The target is the peptidase M12B domain of zinc metalloproteinase-disintegrin-like protein H4 subunit A from Vipera ammodytes ammodytes.

Target sequence: KYIELVIVVDNVMFRKYTGNSTAIRTRIYEIVNTLNVVFRNVHIFVALVGIEIWNKKDQIKVKSAESVTLDLFGDWREKDLLRRKRHDNAQLLTGIDLNEQTLGIAPMSGMCKPKSSVGLIQDYCKSYLLVAIVMAHELGHNLGMDHDDGNCICREMPCIMSPEAGSKPAFYFSDCSWNQYQKFRNDIKSKCIDNKP

Starting minibinder sequence: MPRRSPDGNYYYSPDGDVWHPVFRRQRESPEAARRRAESVRRHGWVDPDDDPEAYSEAEIRELARRAGNSPEARALRQ

Structure prediction before any mutation:
């Protein structure tokens, strides 16, 4: 299964990297490489098909209220990006600090849907590995994975769909995540991820 | 506009029953929270190597390397 992904970078993030588009693209390539490490265990390949950098001004009003920003981004993805570029999913990296220690947010089971195949991730940390795991978590939600409960296990705890990000980073999806993704794939005809890029 | 669950861990879409789970950082020690807030204020991000309570970048990289080289991952590359 394949996800054709566009990563969008907001203006605050662009300015945080001093307008260095090469550094931003390098970070994004490293993030996508990490996504492929963790998604391999659930038989998904992530193909980066676009990078959009809002280098002059944001195309939506990016706010610390993460739910509002996610809704605006989904609307923009449906009305603008999806009409210009074929892709399955779009993830927004924001340089702003989101409310209440939020690292990310995404709609449940939204993959391939015009408005809801999106996620919002804070570029909160120098380590691209940690930011990539947050993006993997949000993509997992798009693929029908819920937060893990106390019965969920993975090869090395903690697991990616843990409800909170603790001190030890997570690099494995749990048995619960795998079962929830399989149910999502079987119950919803998500044709867009069946295609090879 | 979006309704919020009583525990604050979900937002509900205005047009349906679709929910948006929120992924948050676990509670930090007061010292760690202060260091993070100052780093975010000054630089827009956190550096794990500046926090003695966090896994260092080298430790994080080793965990990622291990995940990429697990027997399950190697079998899938075949």
């Amino acid at each position: 299964k394949y996800i054709e992904l566009v990563i969008v970078v907001d203006n605050v993030m662009f300015r945080k990297y001093t307008g260095n588009s090469t550094a931003i693209r390098t970070r994004i390539y490293e993030i996508v490489n990490t996504l492929n490490v963790v998604f391999r265990n659930v038989h998904i390949f992530v193909a980066l098909v676009g990078i959009e950098i809002w280098n002059k001004k944001d195309q939506i009003k990016v706010k610390s209220a993460e739910s509002v920003t996610l809704d605006l981004f989904g609307d923009w993805r449906e009305k603008d990006l999806l009409r210009r570029k074929r892709h399955d999913n779009a993830q927004l990296l924001t340089g702003i600090d989101l409310n209440e220690q939020t690292l990310g947010i995404a709609p449940m089971s939204g993959m391939c849907k015009p408005k809801s195949s999106v996620g919002l991730i804070q570029d909160y940390c120098k380590s691209y590995l940690l930011v990539a795991i947050v993006m993997a978590h949000e993509l997992g939600h798009n693929l029908g994975m819920d937060h893990d409960d106390g019965n969920c296990i993975c090869r090395e705890m903690p697991c990616i769909m843990s409800p909170e990000a603790g001190s030890k980073p997570a690099f494995y999806f749990s048995d619960c995540s795998w079962n929830q993704y399989q149910k999502f794939r079987n119950d919803i005809k998500s044709k867009c991820i069946d295609n090879k890029p | 506009m979006p309704r919020r669950s009583p525990d604050g861990n979900y937002y509900y879409s205005p047009d349906g029953d679709v929910w948006h789970p929120v992924f948050r950082r676990q509670r930090e020690s007061p010292e760690a929270a202060r260091r993070r807030a100052e780093s975010v204020r000054r630089h827009g991000w956190v550096d794990p190597d500046d926090d003695p309570e966090a896994y260092s970048e080298a430790e994080i990289r080793e965990l990622a390397r291990r995940a990429g080289n697990s027997p399950e991952a190697r079998a899938l590359r075949q």

The structures and binding effects described here, however plausible, are computed rather than measured.

The first trial, L63->V with A73->Q, leaves predicted binding about the same. In the binder's second helix, L63 rests against target K168, P169 and F171; the shorter valine keeps P169 and F171 but no longer reaches K168. Binder loop residue A73 only grazes the target, whereas glutamine hydrogen-bonds to target R40, N41 and the backbone of V37. Hydrogen bonds to target Q101 and S127 disappear elsewhere, so gains and losses may cancel. The starting sequence remains the working design.

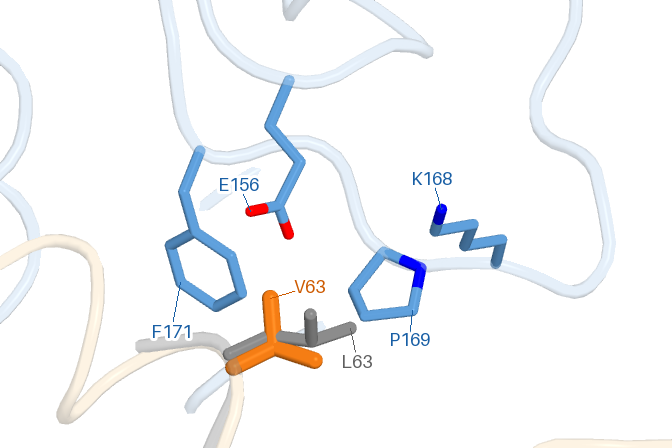
L63->V beside target E156, K168, P169 and F171, with the old side chain in gray, the new one in orange and target residues in blue. Throughout, dashed lines are the polar contacts of just the one model drawn; the text counts only contacts that most of the models share.

For the F23->R and Y55->S variant, predicted affinity declines sharply. F23, in the binder's second strand, pairs its backbone with target L103 and G104 and sets its ring among V134, H137, P163, E164 and A165. Binder loop residue Y55 lies against target S167, K168 and P169. The variant cannot be placed reliably on the target. A charge probably fits poorly where the phenylalanine sat, and serine offers far less surface than tyrosine, but the effects cannot be separated. Neither mutation is kept.

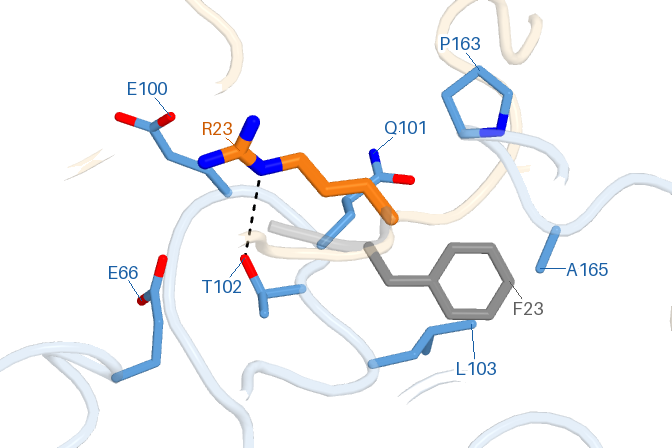
F23->R, shown with target E66, E100, Q101, T102, L103, P163 and A165.

The predicted outcome of M1->K with E28->Q is no real change in binding. Both are binder loop positions. Residue 1 makes no lasting contact in either form, and glutamine at 28 gives up only a glancing touch on target Q101. Changing charge at such uninvolved sites appears to matter little, and the working design stands.

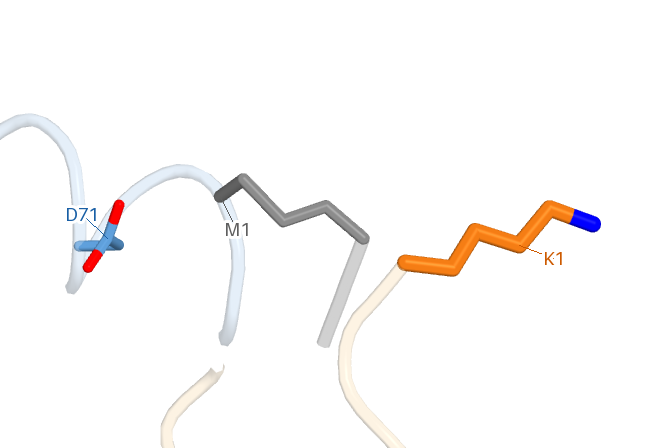
M1->K, shown with target D71.

On a quick look at the prediction, V22->E seems to hurt binding. V22, in the binder's second strand, sits against target T102 and I105. Glutamate keeps T102, loses I105 and brings its negative charge close to target E66, making repulsion a likely cause. Some new contacts form elsewhere, but the salt bridge from binder R4 to target E100 and the backbone bond from binder W19 to target M108 are lost. Valine stays.

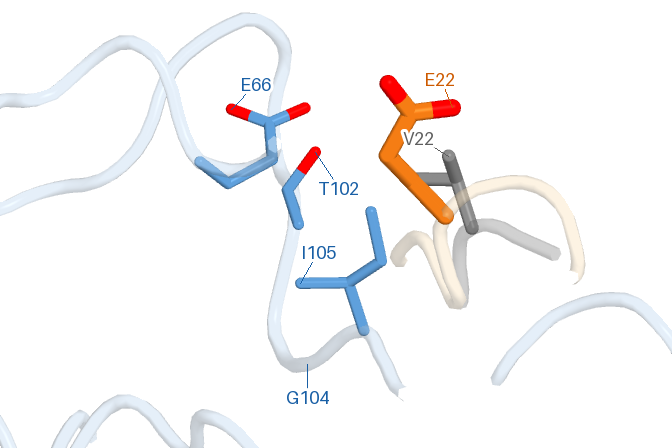
V22->E among target E66, T102, G104 and I105.

According to the prediction, the H20->W and A64->F variant binds the target better than the working design. In the binder's second strand, H20 touches target L70, I105 and P107; the broader tryptophan ring retains these and adds S67, D71 and A106. In the second helix, phenylalanine keeps alanine's contacts with target L129 and F171 and extends to T34 and V37. Both rings plausibly cover surface that the smaller residues left open, though neither can be credited alone. Both enter the working design.

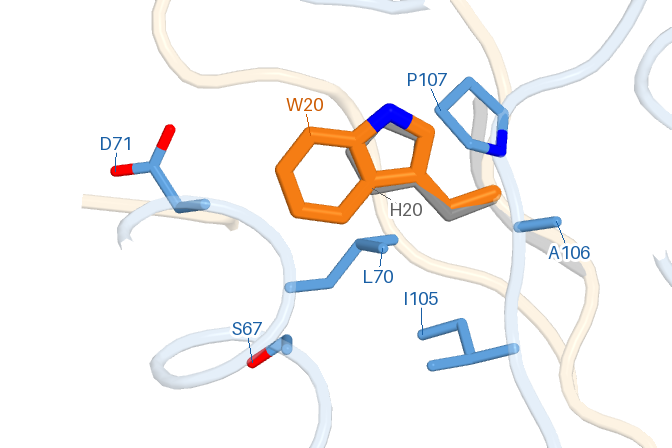
H20->W with target S67, L70, D71, I105, A106 and P107.

All told, the R25->W and R36->L variant is predicted to bind far more weakly. Binder loop residue R25 forms a backbone hydrogen bond with target Q101 and leans on Y124, while R36, in the binder's first helix, only brushes Q101. No dependable bound arrangement emerges for the variant. Exchanging flexible, charged side chains for hydrophobic ones may disturb this partly polar region or the binder's own shape. Both arginines are retained.

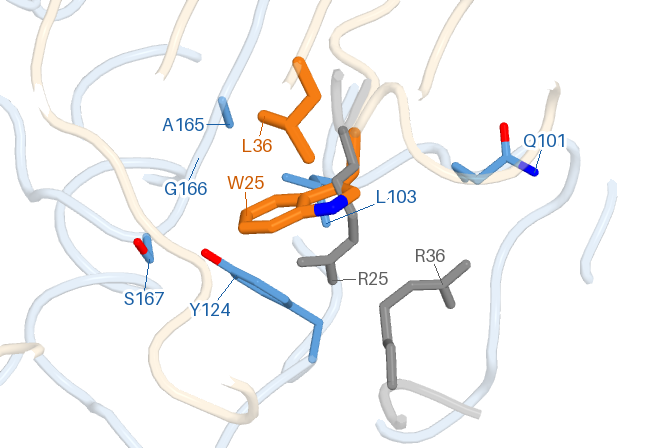
R25->W and R36->L with target Q101, L103, Y124, A165, G166 and S167.

P21->K with R24->Q weakens predicted binding. Both lie in the binder's second strand. Lysine preserves proline's contacts with target M108 and H141, adding a backbone bond to A106 and a salt bridge to D146. Glutamine preserves arginine's hydrogen bonds to the backbones of target E100 and A165 but cannot form its salt bridge with E100. Losing that charge pair, or proline's rigidity, may outweigh the additions. The pair is set aside.

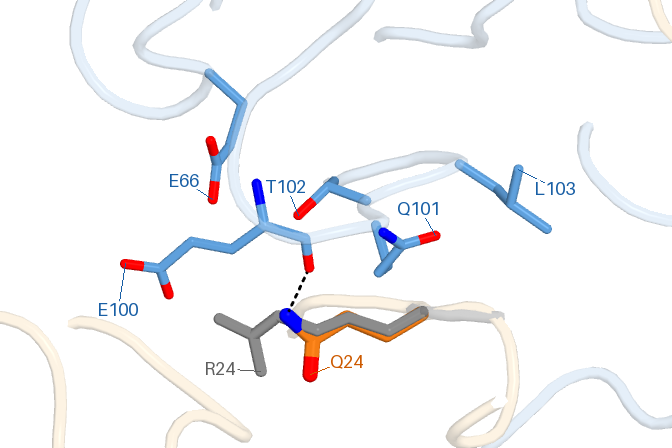
R24->Q near target E66, E100, Q101, T102 and L103.

For the R24->F and R25->F variant, computed affinity falls steeply. These binder arginines, where the second strand runs into a loop, supply a salt bridge to target E100 and backbone bonds to A165 and Q101. The variant's position is too uncertain to read new contacts from. Phenylalanine cannot pair with an acid, and the result fits the earlier hints that this stretch prefers arginine, although neither position has been changed alone. The working design is unchanged.

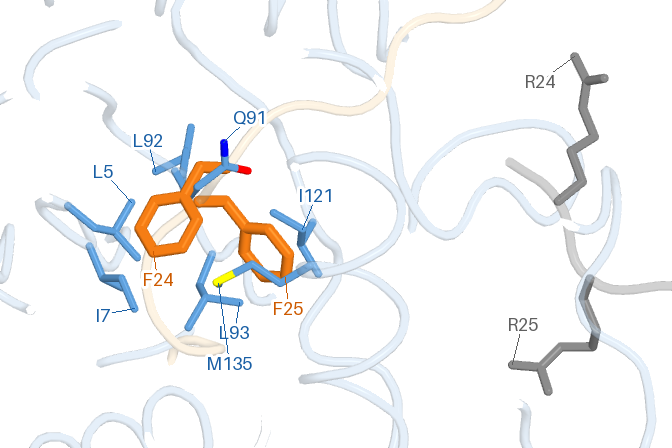
R24->F and R25->F, laid onto the earlier design's pose, with target L5, I7, Q91, L92, L93, I121 and M135.

The outcome of W20->L with Q26->Y is a large loss of predicted binding. Leucine at binder strand position 20 still meets target I105 and P107 but gives up S67, L70, D71 and A106. In the following binder loop, tyrosine keeps target E164 but loses glutamine's contact with G166 and its backbone bond to A165. The binder also shifts on the target. Loosening the strand near both ends may explain the drop, and neither mutation is carried forward.

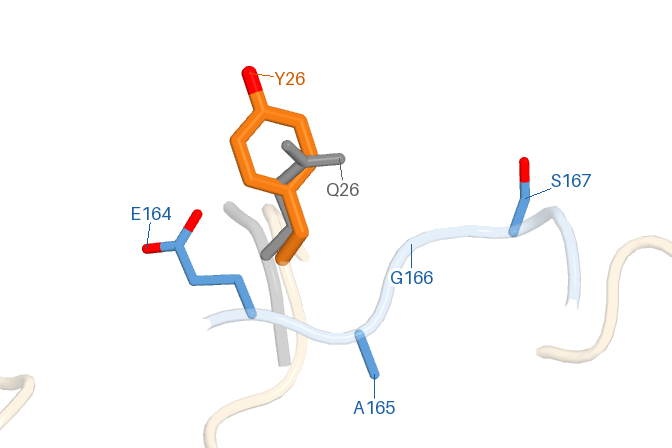
Q26->Y beside target E164, A165, G166 and S167.

At a glance, L63->E seems to hurt modelled binding. In the binder's second helix, leucine covers target K168, P169 and F171. Glutamate holds only F171 and sits near the similarly charged target E156. Since valine was tolerated in the first trial, albeit with a second mutation, this site probably needs nonpolar character more than leucine's exact shape. L63 stays.

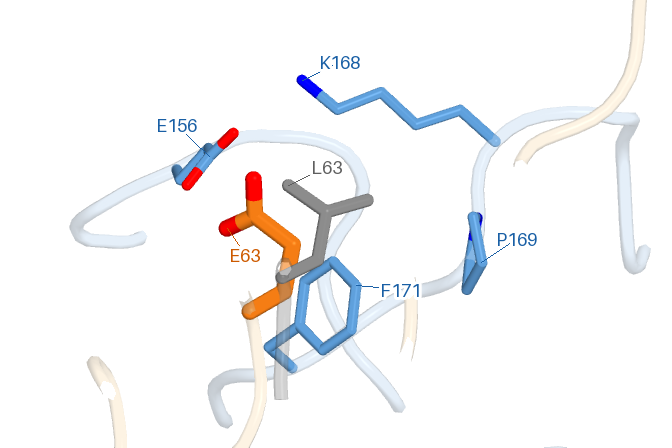
L63->E with target E156, K168, P169 and F171.

According to the prediction, the E31->A and S70->D variant binds better than the working design. Position 31, in the binder's first helix, has no persistent target contact before or after. Binder loop residue S70 merely skims the target, whereas aspartate forms a salt bridge with target R155 and a hydrogen bond with Y172. Unlike the glutamates tried at binder positions 22 and 63, this acid meets an opposite charge. That is the likelier source of the gain, though an indirect effect of alanine cannot be excluded. Both mutations are adopted.

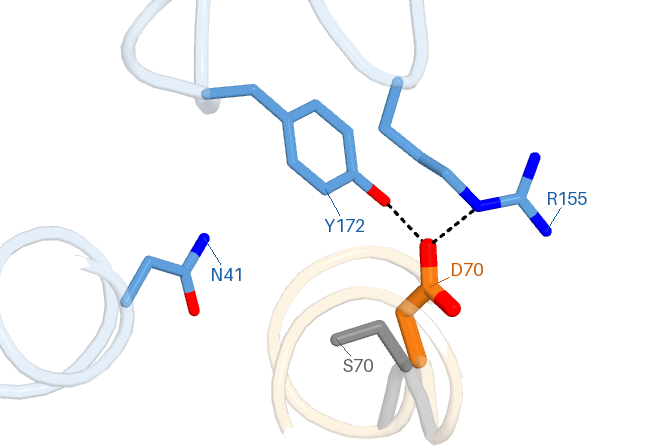
S70->D near target N41, R155 and Y172.

All told, the I60->Y variant is expected to bind much more weakly. I60, in the binder's second helix, nestles among target L129, L130 and P169. Tyrosine gains a hydrogen bond to the backbone of target S167 but loses L129, and nearby binder L63 comes away from target K168 and F171. The longer ring may keep the helix from seating against this hydrophobic patch, at a cost the new bond cannot repay. Isoleucine is kept.

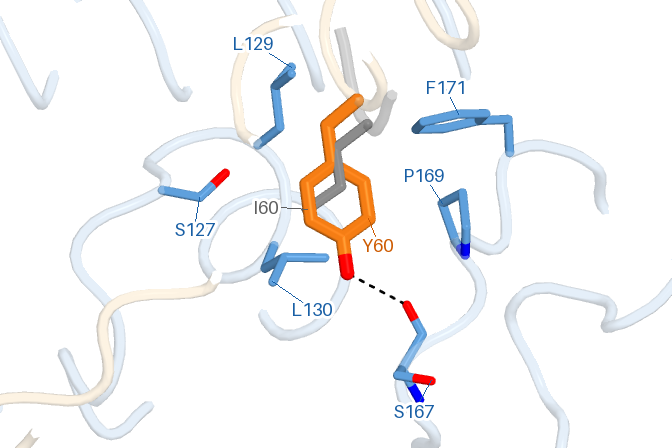
I60->Y among target S127, L129, L130, S167, P169 and F171.

V46->W strengthens predicted binding. At this binder loop position, valine and tryptophan alike form backbone hydrogen bonds with target Y124 and K126 and lie against Y124 and C125. Elsewhere, binder R25 loses a hydrogen bond to target Q101, and binder P48 parts from target C125. The contacts therefore do not explain the gain, although the larger ring might cover the same neighbours more fully. W46 joins the working design.

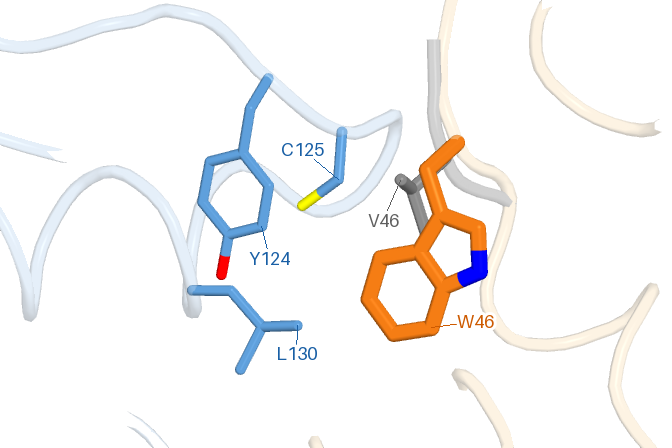
V46->W beside target Y124, C125 and L130.

For the R66->N and G68->E variant, predicted affinity holds roughly steady. Both sit in the binder's second helix. Asparagine forfeits arginine's salt bridge with target E156 and only just reaches Y172. Glutamate keeps glycine's backbone hydrogen bond to target R40 and adds contact with V37. The changes may offset each other, or each may matter little. Neither is taken up.

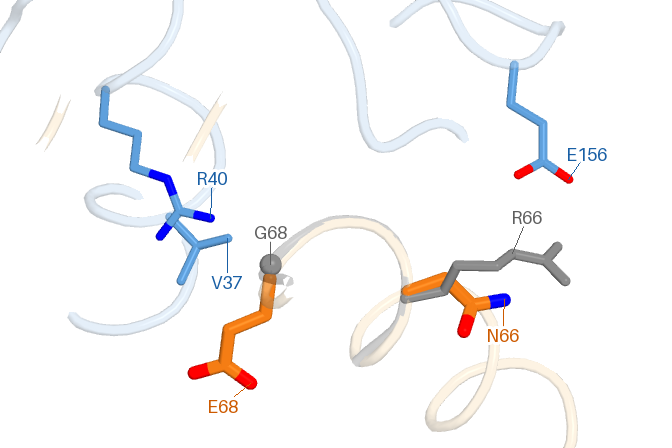
G68->E and R66->N with target V37, R40 and E156.

The computed outcome of V22->A with R74->H is no real change in binding. Alanine in the binder's second strand loses valine's contact with target T102, while binder loop position 74 stays marginal to the interface. Binder R24 adjusts, gaining bonds to target E66 and T102 and losing its bond to the backbone of E100. This tolerance suggests that V22->E suffered more from adding an acid than from removing valine. The working design stays as it is.

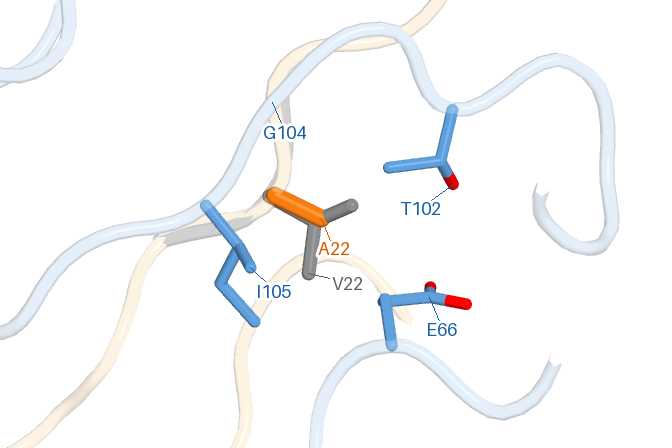
V22->A among target E66, T102, G104 and I105.

The best design overall carries H20->W, E31->A, V46->W, A64->F and S70->D. It is predicted to bind far better than the starting design, and its interface is modelled with confidence.

Final sequence: MPRRSPDGNYYYSPDGDVWWPVFRRQRESPAAARRRAESVRRHGWWDPDDDPEAYSEAEIRELFRRAGNDPEARALRQ

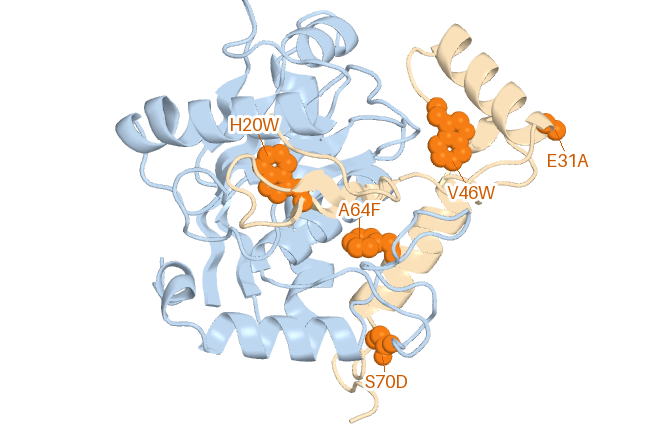
The whole final complex, with the target in pale blue, the binder in pale orange and side chains that differ from the start as orange spheres.

Against this target, the predictions favor a binder strand and adjoining loop that bond to the target's backbone at Q101, L103, G104, M108 and A165. Along that stretch they favor a broad aromatic at binder position 20 over target L70, I105 and P107, phenylalanine at 23 beside target V134 and H137, and arginines at 24 and 25, the first paired with target E100. The binder's second helix does best with aliphatic side chains at 60 and 63 and an aromatic at 64, covering target L129, L130, P169 and F171. In the binder's loops, tryptophan at 46 suits target Y124 and C125, and aspartate at 70 complements target R155. Many of these preferences come from paired mutations and remain inferences.

The predictions disfavor acids at binder positions 22 and 63, near target E66 and E156, and a bulky tyrosine at binder position 60. They also caution against shrinking binder W20, putting a charge at 23, or replacing the arginines at 24 and 25 with aromatic rings.